# Fitting a minibinder to the loops of a BPSL0067 family protein

How can a pair of helices hold on to a surface made of loops, lined with lysines, arginines and small polar groups? Each polar group must give up water to meet a partner, and each partner must arrive at a suitable distance and angle. That was the problem posed by this site on a BPSL0067 family protein from Pseudoduganella aquatica.

The target sequence: MPYTYSKVDDLQKTDMVGSHQCVALVQVYAGAPSTLAWRKGDDVVGNAAIKKGTAIATFIDAKYPNRSTGNHAAFYLKDGVGGIYIMDQWKTKPGGKVSSRFIPRLGKHKKGRFIRPSNNADAYSIIE

The starting binder, 68 residues long: NRELEALKRLHKRLAKERERSIDEVFGFIDRQNLSKEEKEELKNIFGAPFYRMGVMLELMQDMIVEME

The predicted pose of the binder on its target:
Amino acid sequence: MPYTYSKVDDLQKTDMVGSHQCVALVQVYAGAPSTLAWRKGDDVVGNAAIKKGTAIATFIDAKYPNRSTGNHAAFYLKDGVGGIYIMDQWKTKPGGKVSSRFIPRLGKHKKGRFIRPSNNADAYSIIE
Amino acid sequence: NRELEALKRLHKRLAKERERSIDEVFGFIDRQNLSKEEKEELKNIFGAPFYRMGVMLELMQDMIVEME
Repeated sequence: MPYTYSKVDDLQKTDMVGSHQCVALVQVYAGAPSTLAWRKGDDVVGNAAIKKGTAIATFIDAKYPNRSTGNHAAFYLKDGVGGIYIMDQWKTKPGGKVSSRFIPRLGKHKKGRFIRPSNNADAYSIIE
Repeated sequence: NRELEALKRLHKRLAKERERSIDEVFGFIDRQNLSKEEKEELKNIFGAPFYRMGVMLELMQDMIVEME
């Protein structure tokens, strides 16, 4: 079952929450559990059923990875041309606030791993 | 491949050092007797180089994946 926050648009330019890490945003506002409990849901790109405010993340082997780079979580906002719009936070985000941004589809390397997963719309799935 | 595994370890170390440095600098700023707005301004100023390092680390990870 996805985790959602229907007032996601109200988060624009608000103070960061929790540890200011990306996962804290969806945990605080949508009640997502510990990342150890997250399961990979459907892909975000091409998903006509996804609702605005759905918590999404990058996954490796169907788990949210504990890696130094390439991990990210956010709220889905809407589709864009060649990508998606998300609402997110992270400690060094320019401007220092929760804010929306566009991330493009970047596809995969020849070896089948997503290119720069945290900034690649193709790498995101629903958190369940 | 010994060289690729060494590069992966270096990337992991650099990413951890960056995160530790962010925590140290931002923690120092938080402890100062400054307004909320002053603390945010300092975090933007000192956060900018850490953000740029993060972009470099992401590109390095991309190159590592291509070498696999």

Every structure and every effect on binding here came from computation, and none was measured. Each candidate carried one mutation in the binder and was compared with the parent, the best design up to that point.

## The binder's tail and the middle of helix 2

The first candidate changed glutamate 68 to arginine, and its predicted affinity fell. Glu68, at the binder's tip, had made a salt bridge with the target's Arg113 and a backbone hydrogen bond to its Lys111. Arginine kept the hydrogen bond but set one positive charge beside another, probably turning attraction into repulsion.

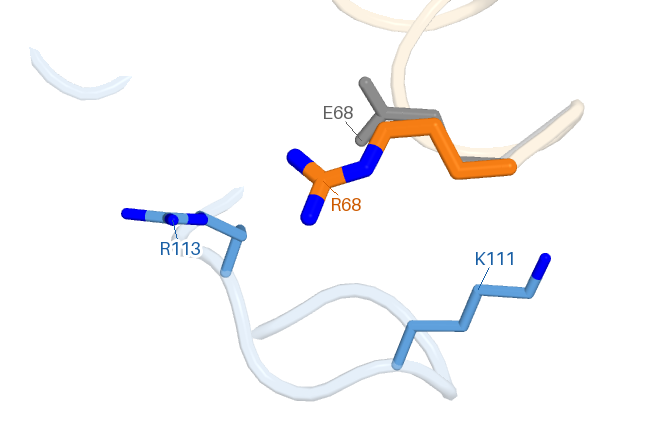
Glutamate 68 to arginine beside Lys111 and Arg113, with the old side chain in gray, the new one in orange and target residues in blue. Each close-up shows one of several predicted models, with close polar atoms joined by dashes; the description keeps to bonds found in a majority of the models.

Changing glycine 47 to alanine, in helix 2, seemed to diminish affinity in the model. Glycine had only grazed the target's Thr92, whereas alanine rested against it, as the binder's Phe50 now did too. More contact thus brought no benefit, perhaps because even a methyl group crowded the loop.

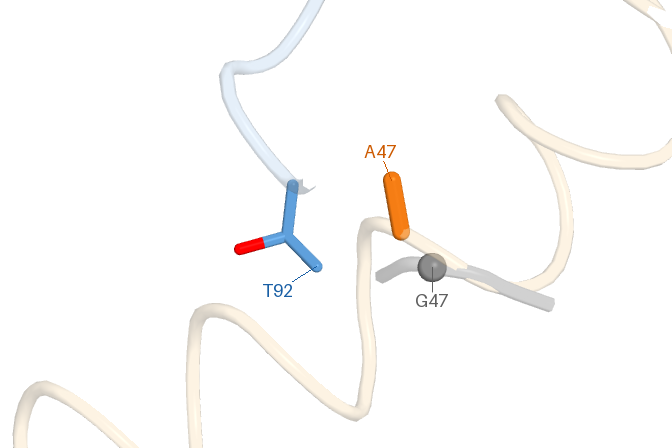
Glycine 47 to alanine, shown with the target's Thr92.

Predicted engagement of the target waned when we changed tyrosine 51 to threonine, a turn further along. The ring had lain against the target's Trp90 and Pro94. Threonine gave up both for hydrogen bonds to Thr92, including its backbone. The binder's Phe50 came to touch Thr92, while its Asn44 left the target's Gly95. Apparently the new contacts did not repay the losses.

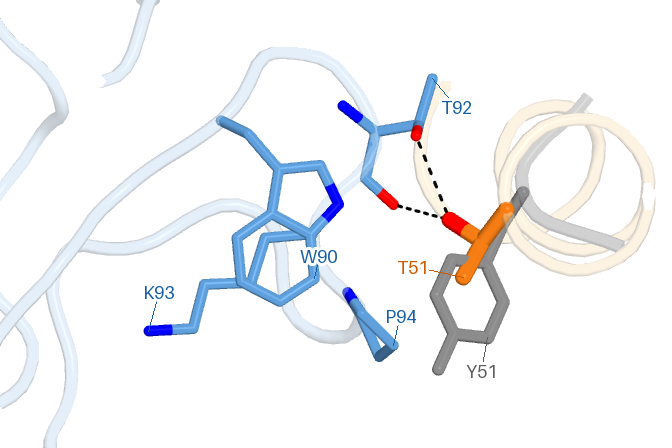
Tyrosine 51 to threonine, with target residues Trp90, Thr92, Lys93 and Pro94.

Our model suggested that changing tyrosine 51 to lysine severely hindered recognition. The ring that had met the target's Trp90 and Pro94 was gone, and the binder could no longer be placed with confidence. A long, positive side chain may be unwelcome beside a loop already bearing Lys91 and Lys93.

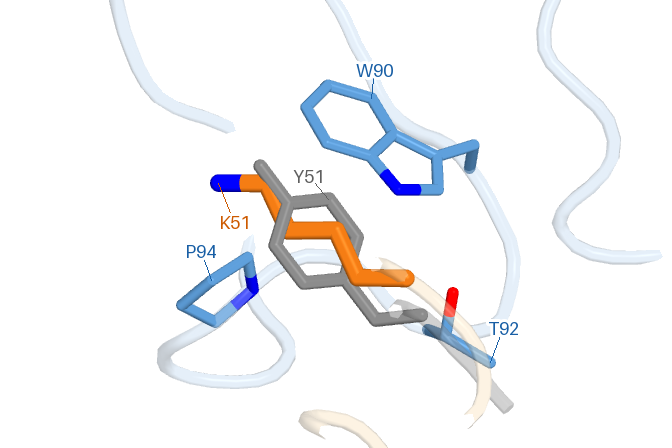
Tyrosine 51 to lysine, with the target's Trp90, Thr92 and Pro94.

## Helix 1 and the connecting loop

We altered helix 1 by changing arginine 18 to asparagine, and the predicted grip tightened. Arg18 had hydrogen-bonded to the target's Thr92, while asparagine made no lasting contact. The binder's Glu58 also lost its hydrogen bond to the target's Ser118. These losses do not explain the gain, though removing a positive charge near a lysine-rich loop may have helped. This candidate became the parent.

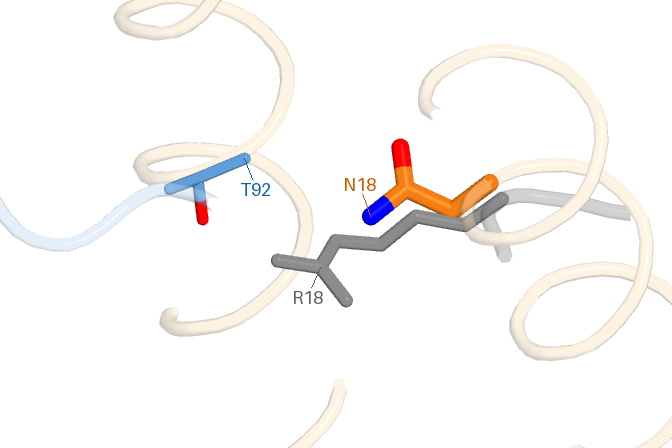
Arginine 18 to asparagine, shown with the target's Thr92.

With asparagine 33 changed to aspartate, computed affinity held about steady. This position lies in the loop between the binder's helices, and neither residue kept contact with the target. The binder's Asn44 gained a hydrogen bond to the backbone of the target's Gly96, to no evident advantage, so the parent stayed.

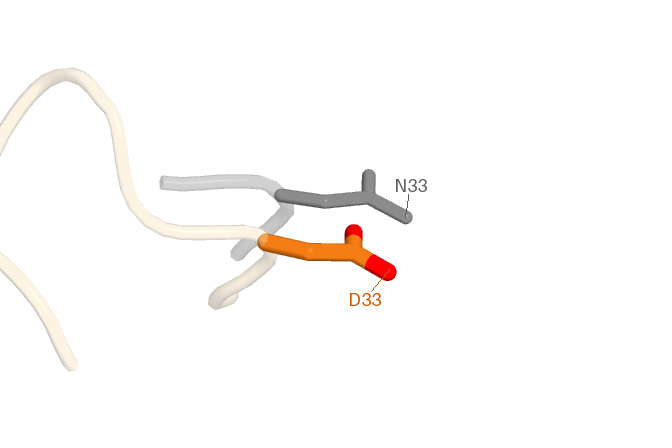
Asparagine 33 to aspartate, with no target residue near enough to be drawn.

## Around the target's Trp90 and Arg116

Changing tyrosine 51 to phenylalanine appeared to cut predicted affinity sharply. Phenylalanine kept the ring that had lain on the target's Trp90 and Pro94, yet no reliable arrangement of the complex emerged. Only the hydroxyl had been removed, suggesting that polarity mattered here, although the tyrosine had shown no hydrogen bond to the target.

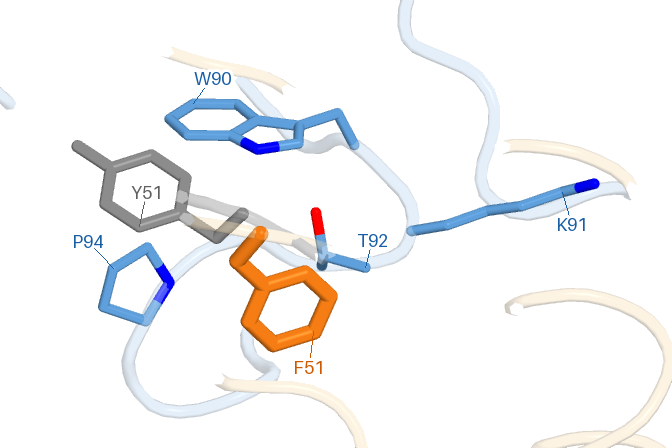
Tyrosine 51 to phenylalanine, laid onto the parent's pose, with the target's Trp90, Lys91, Thr92 and Pro94.

Modelled engagement persisted almost unchanged after we changed glutamate 58 to aspartate, later in helix 2. Both acids leaned on the target's Arg116 and hydrogen-bonded to its Asn119. The site evidently tolerated a carboxylate with one carbon less of reach, but we kept the parent's glutamate.

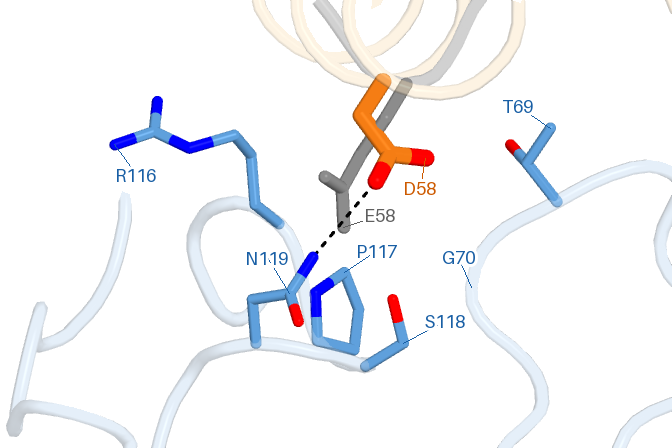
Glutamate 58 to aspartate, with the target's Thr69, Gly70 and Arg116 through Asn119.

The model indicated that changing glutamate 19 to leucine greatly impaired recognition. In the parent, this helix 1 residue formed a salt bridge with the target's Lys91. Leucine cannot pair with a charge, and the binder's placement became uncertain. That salt bridge was probably an important anchor.

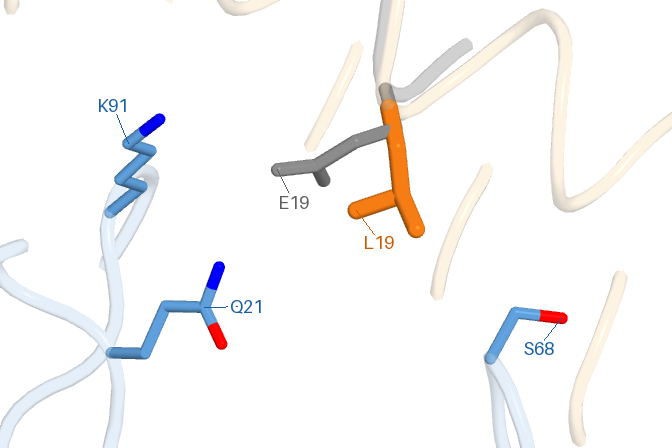
Glutamate 19 to leucine, with the target's Gln21, Ser68 and Lys91.

Another candidate changed glycine 47 to histidine, which loosened the predicted grip drastically. Where glycine had just brushed the target's Thr92, there was now a whole imidazole ring to accommodate, and the model found no dependable fit. Taken with the milder setback from alanine, this suggested that the helix had very little room here.

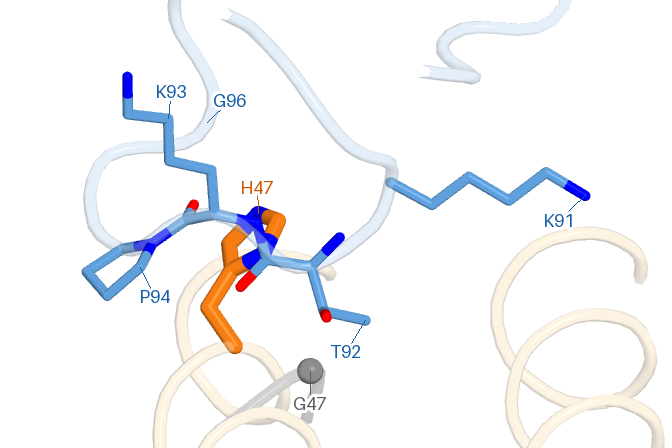
Glycine 47 to histidine, with the target's Lys91 through Pro94 and Gly96.

When we changed tyrosine 51 to aspartate, predicted affinity rose. Aspartate gave up the ring's contact with the target's Pro94, but hydrogen-bonded to both Trp90 and Thr92 and nestled against the latter. Threonine had bonded to Thr92 alone, so a compact polar group engaging both residues may have been the difference. This candidate became the parent, carrying Asn18 along with Asp51.

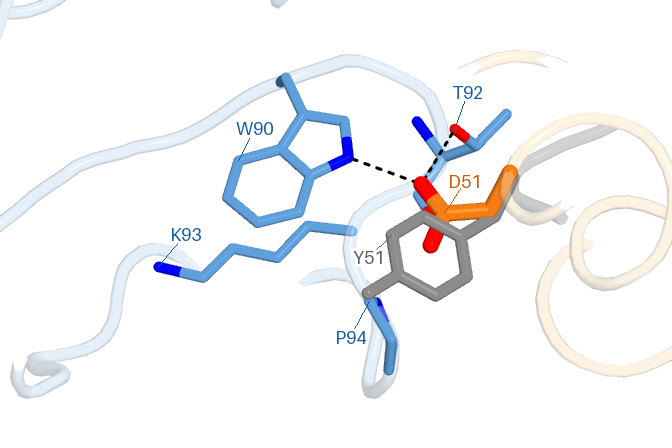
Tyrosine 51 to aspartate, with the target's Trp90, Thr92, Lys93 and Pro94.

## The two ends of helix 2

Changing glutamate 40 to proline seemed to lower computed affinity. Early in helix 2, Glu40 had bridged to the target's Lys97 while sitting near its like-charged Asp15. Proline made no stable contact, and the binder's Lys36 also left both residues, losing its salt bridge to Asp15. New contacts from the binder's His11 to Ser68, and Phe26 to Lys91, apparently did not compensate. Proline, lacking a backbone NH, may also have disturbed the helix.

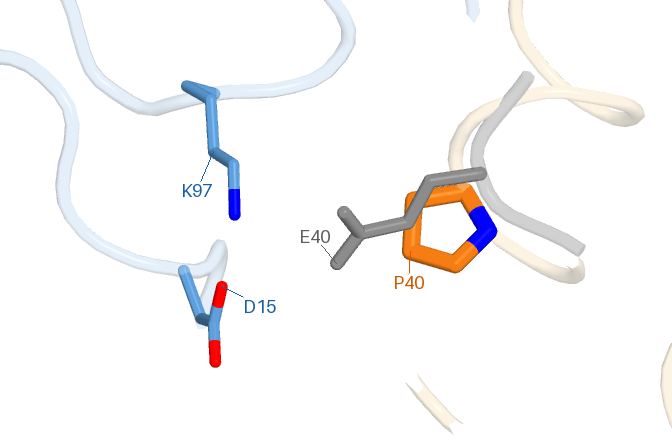
Glutamate 40 to proline, with the target's Asp15 and Lys97.

Predicted engagement stayed much the same with glutamate 66 changed to asparagine, at the helix's far end. Glu66 had both pressed against the target's His109 and hydrogen-bonded to it, and asparagine kept only the bond. The binder's Glu68 also lost its salt bridge to the target's Arg113, surprisingly without a clear cost. The parent was retained.

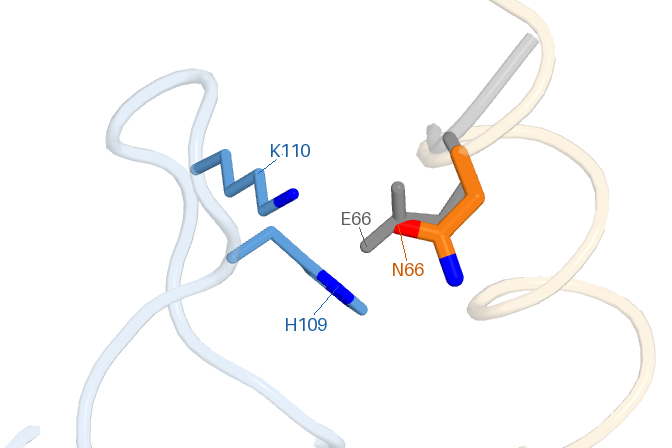
Glutamate 66 to asparagine, with the target's His109 and Lys110.

Our model suggested that changing glutamate 68 to threonine badly weakened recognition. Both the salt bridge to the target's Arg113 and the backbone hydrogen bond to Lys111 disappeared, and the binder shifted on the target. Arginine had at least preserved the backbone bond, which may explain its smaller penalty.

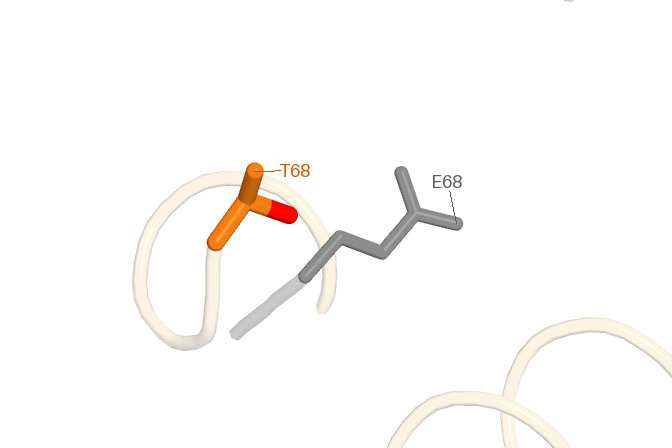
Glutamate 68 to threonine, with the old binder laid onto the new pose and no target residue near enough to be drawn.

We then changed glutamate 66 to glutamine, and the predicted grip remained about as it was. Glutamine still lay against the target's His109 but lost the hydrogen bond, the reverse of what asparagine had done. Either contact seemed sufficient, and the charge dispensable. Glu66 stayed in the parent.

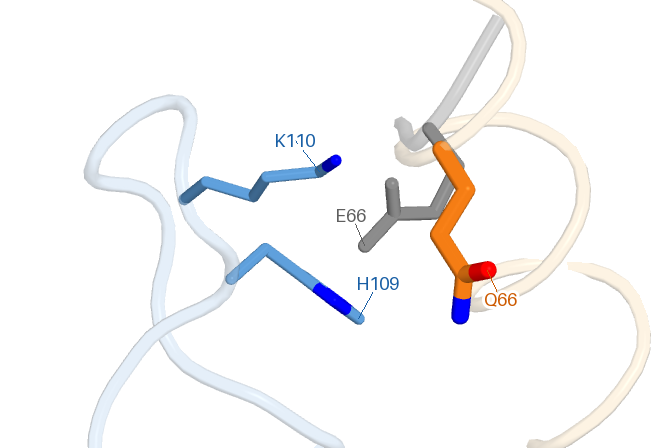
Glutamate 66 to glutamine, with the target's His109 and Lys110.

## Polar contacts along both helices

With glutamate 58 changed to leucine, computed affinity fell steeply. Leucine could neither hydrogen-bond to the target's Asn119 nor complement the charge of Arg116, and no trustworthy pose was found. Since aspartate had been tolerated, the polar, acidic tip probably mattered more than side-chain length.

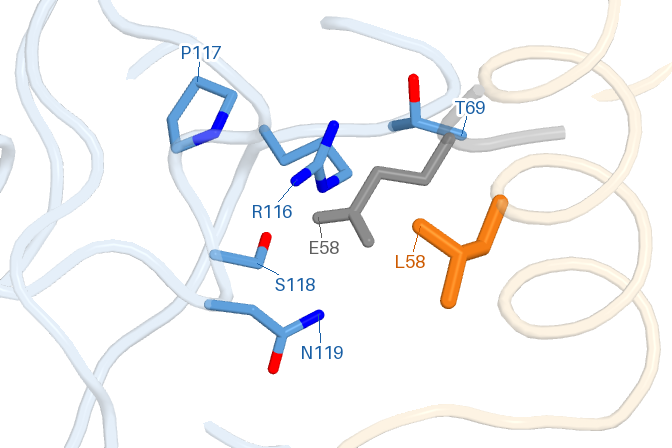
Glutamate 58 to leucine, laid onto the parent's pose, with the target's Thr69 and Arg116 through Asn119.

Changing aspartate 51 to asparagine seemed to leave predicted affinity intact. The amide preserved the hydrogen bonds to the target's Trp90 and Thr92 and the close fit against Thr92. Shape and hydrogen bonding therefore appeared to count for more than negative charge here. The parent kept Asp51.

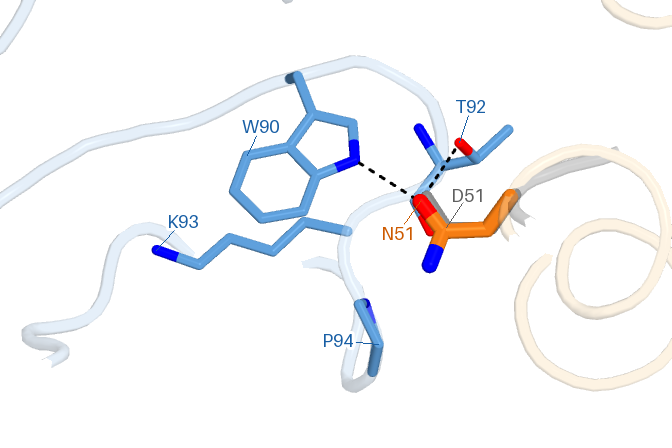
Aspartate 51 to asparagine, with the target's Trp90, Thr92, Lys93 and Pro94.

Modelled engagement weakened when we changed histidine 11 to alanine in helix 1. The histidine had rested on the target's Ser68 and Thr69, and alanine maintained contact with neither. Its methyl group was presumably too short to reach that loop, so His11 stayed.

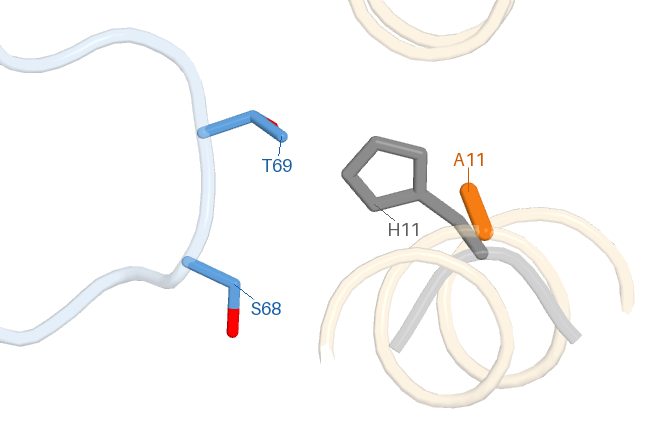
Histidine 11 to alanine, with the target's Ser68 and Thr69.

## The interface as a whole

The best design carried two mutations, arginine 18 to asparagine and tyrosine 51 to aspartate. It was predicted to bind far better than the starting binder, with a confidently modelled interface.

Its sequence: NRELEALKRLHKRLAKENERSIDEVFGFIDRQNLSKEEKEELKNIFGAPFDRMGVMLELMQDMIVEME

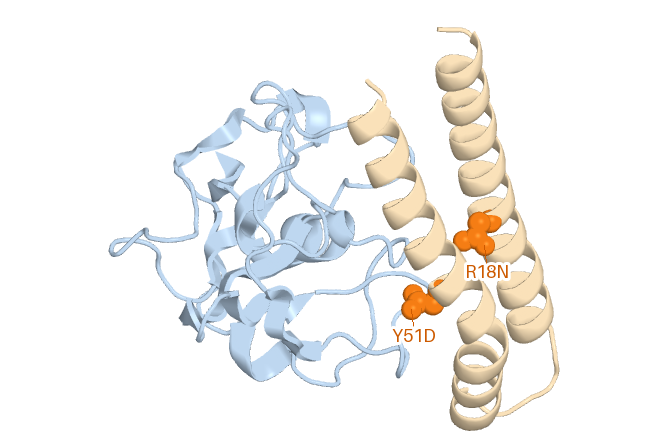
The whole final complex, with the target in pale blue, the binder in pale orange and the side chains that differ from the start as orange spheres.

So what did this target want? At its Trp90 and Thr92, the predictions favored a compact side chain at binder position 51 that hydrogen-bonded to both, either aspartate or asparagine. Tyrosine and threonine did less well, and phenylalanine and lysine very poorly. Nearby, they favored glycine at 47 and asparagine over arginine at 18, while the binder's His11 supplied useful reach to the target's Ser68 and Thr69.

Around the target's basic residues, the predictions favored acids on the binder: Glu19 facing Lys91, Glu40 facing Lys97, glutamate or aspartate at 58 beside Arg116 and Asn119, and Glu68 beside Lys111 and Arg113. The binder's Asp23 and Asp62 also formed salt bridges, with Lys91 and Arg116 respectively, though neither was varied. Binder positions 33 and 66 accepted the similar polar residues tried.

The changes to avoid, on these predictions, were leucine in place of the acids at 19 and 58, added bulk at 47, proline at 40, alanine at 11, and arginine or threonine at 68. Overall, the model favored well-placed polar partners for the target's loops, with room left for the helix to approach them.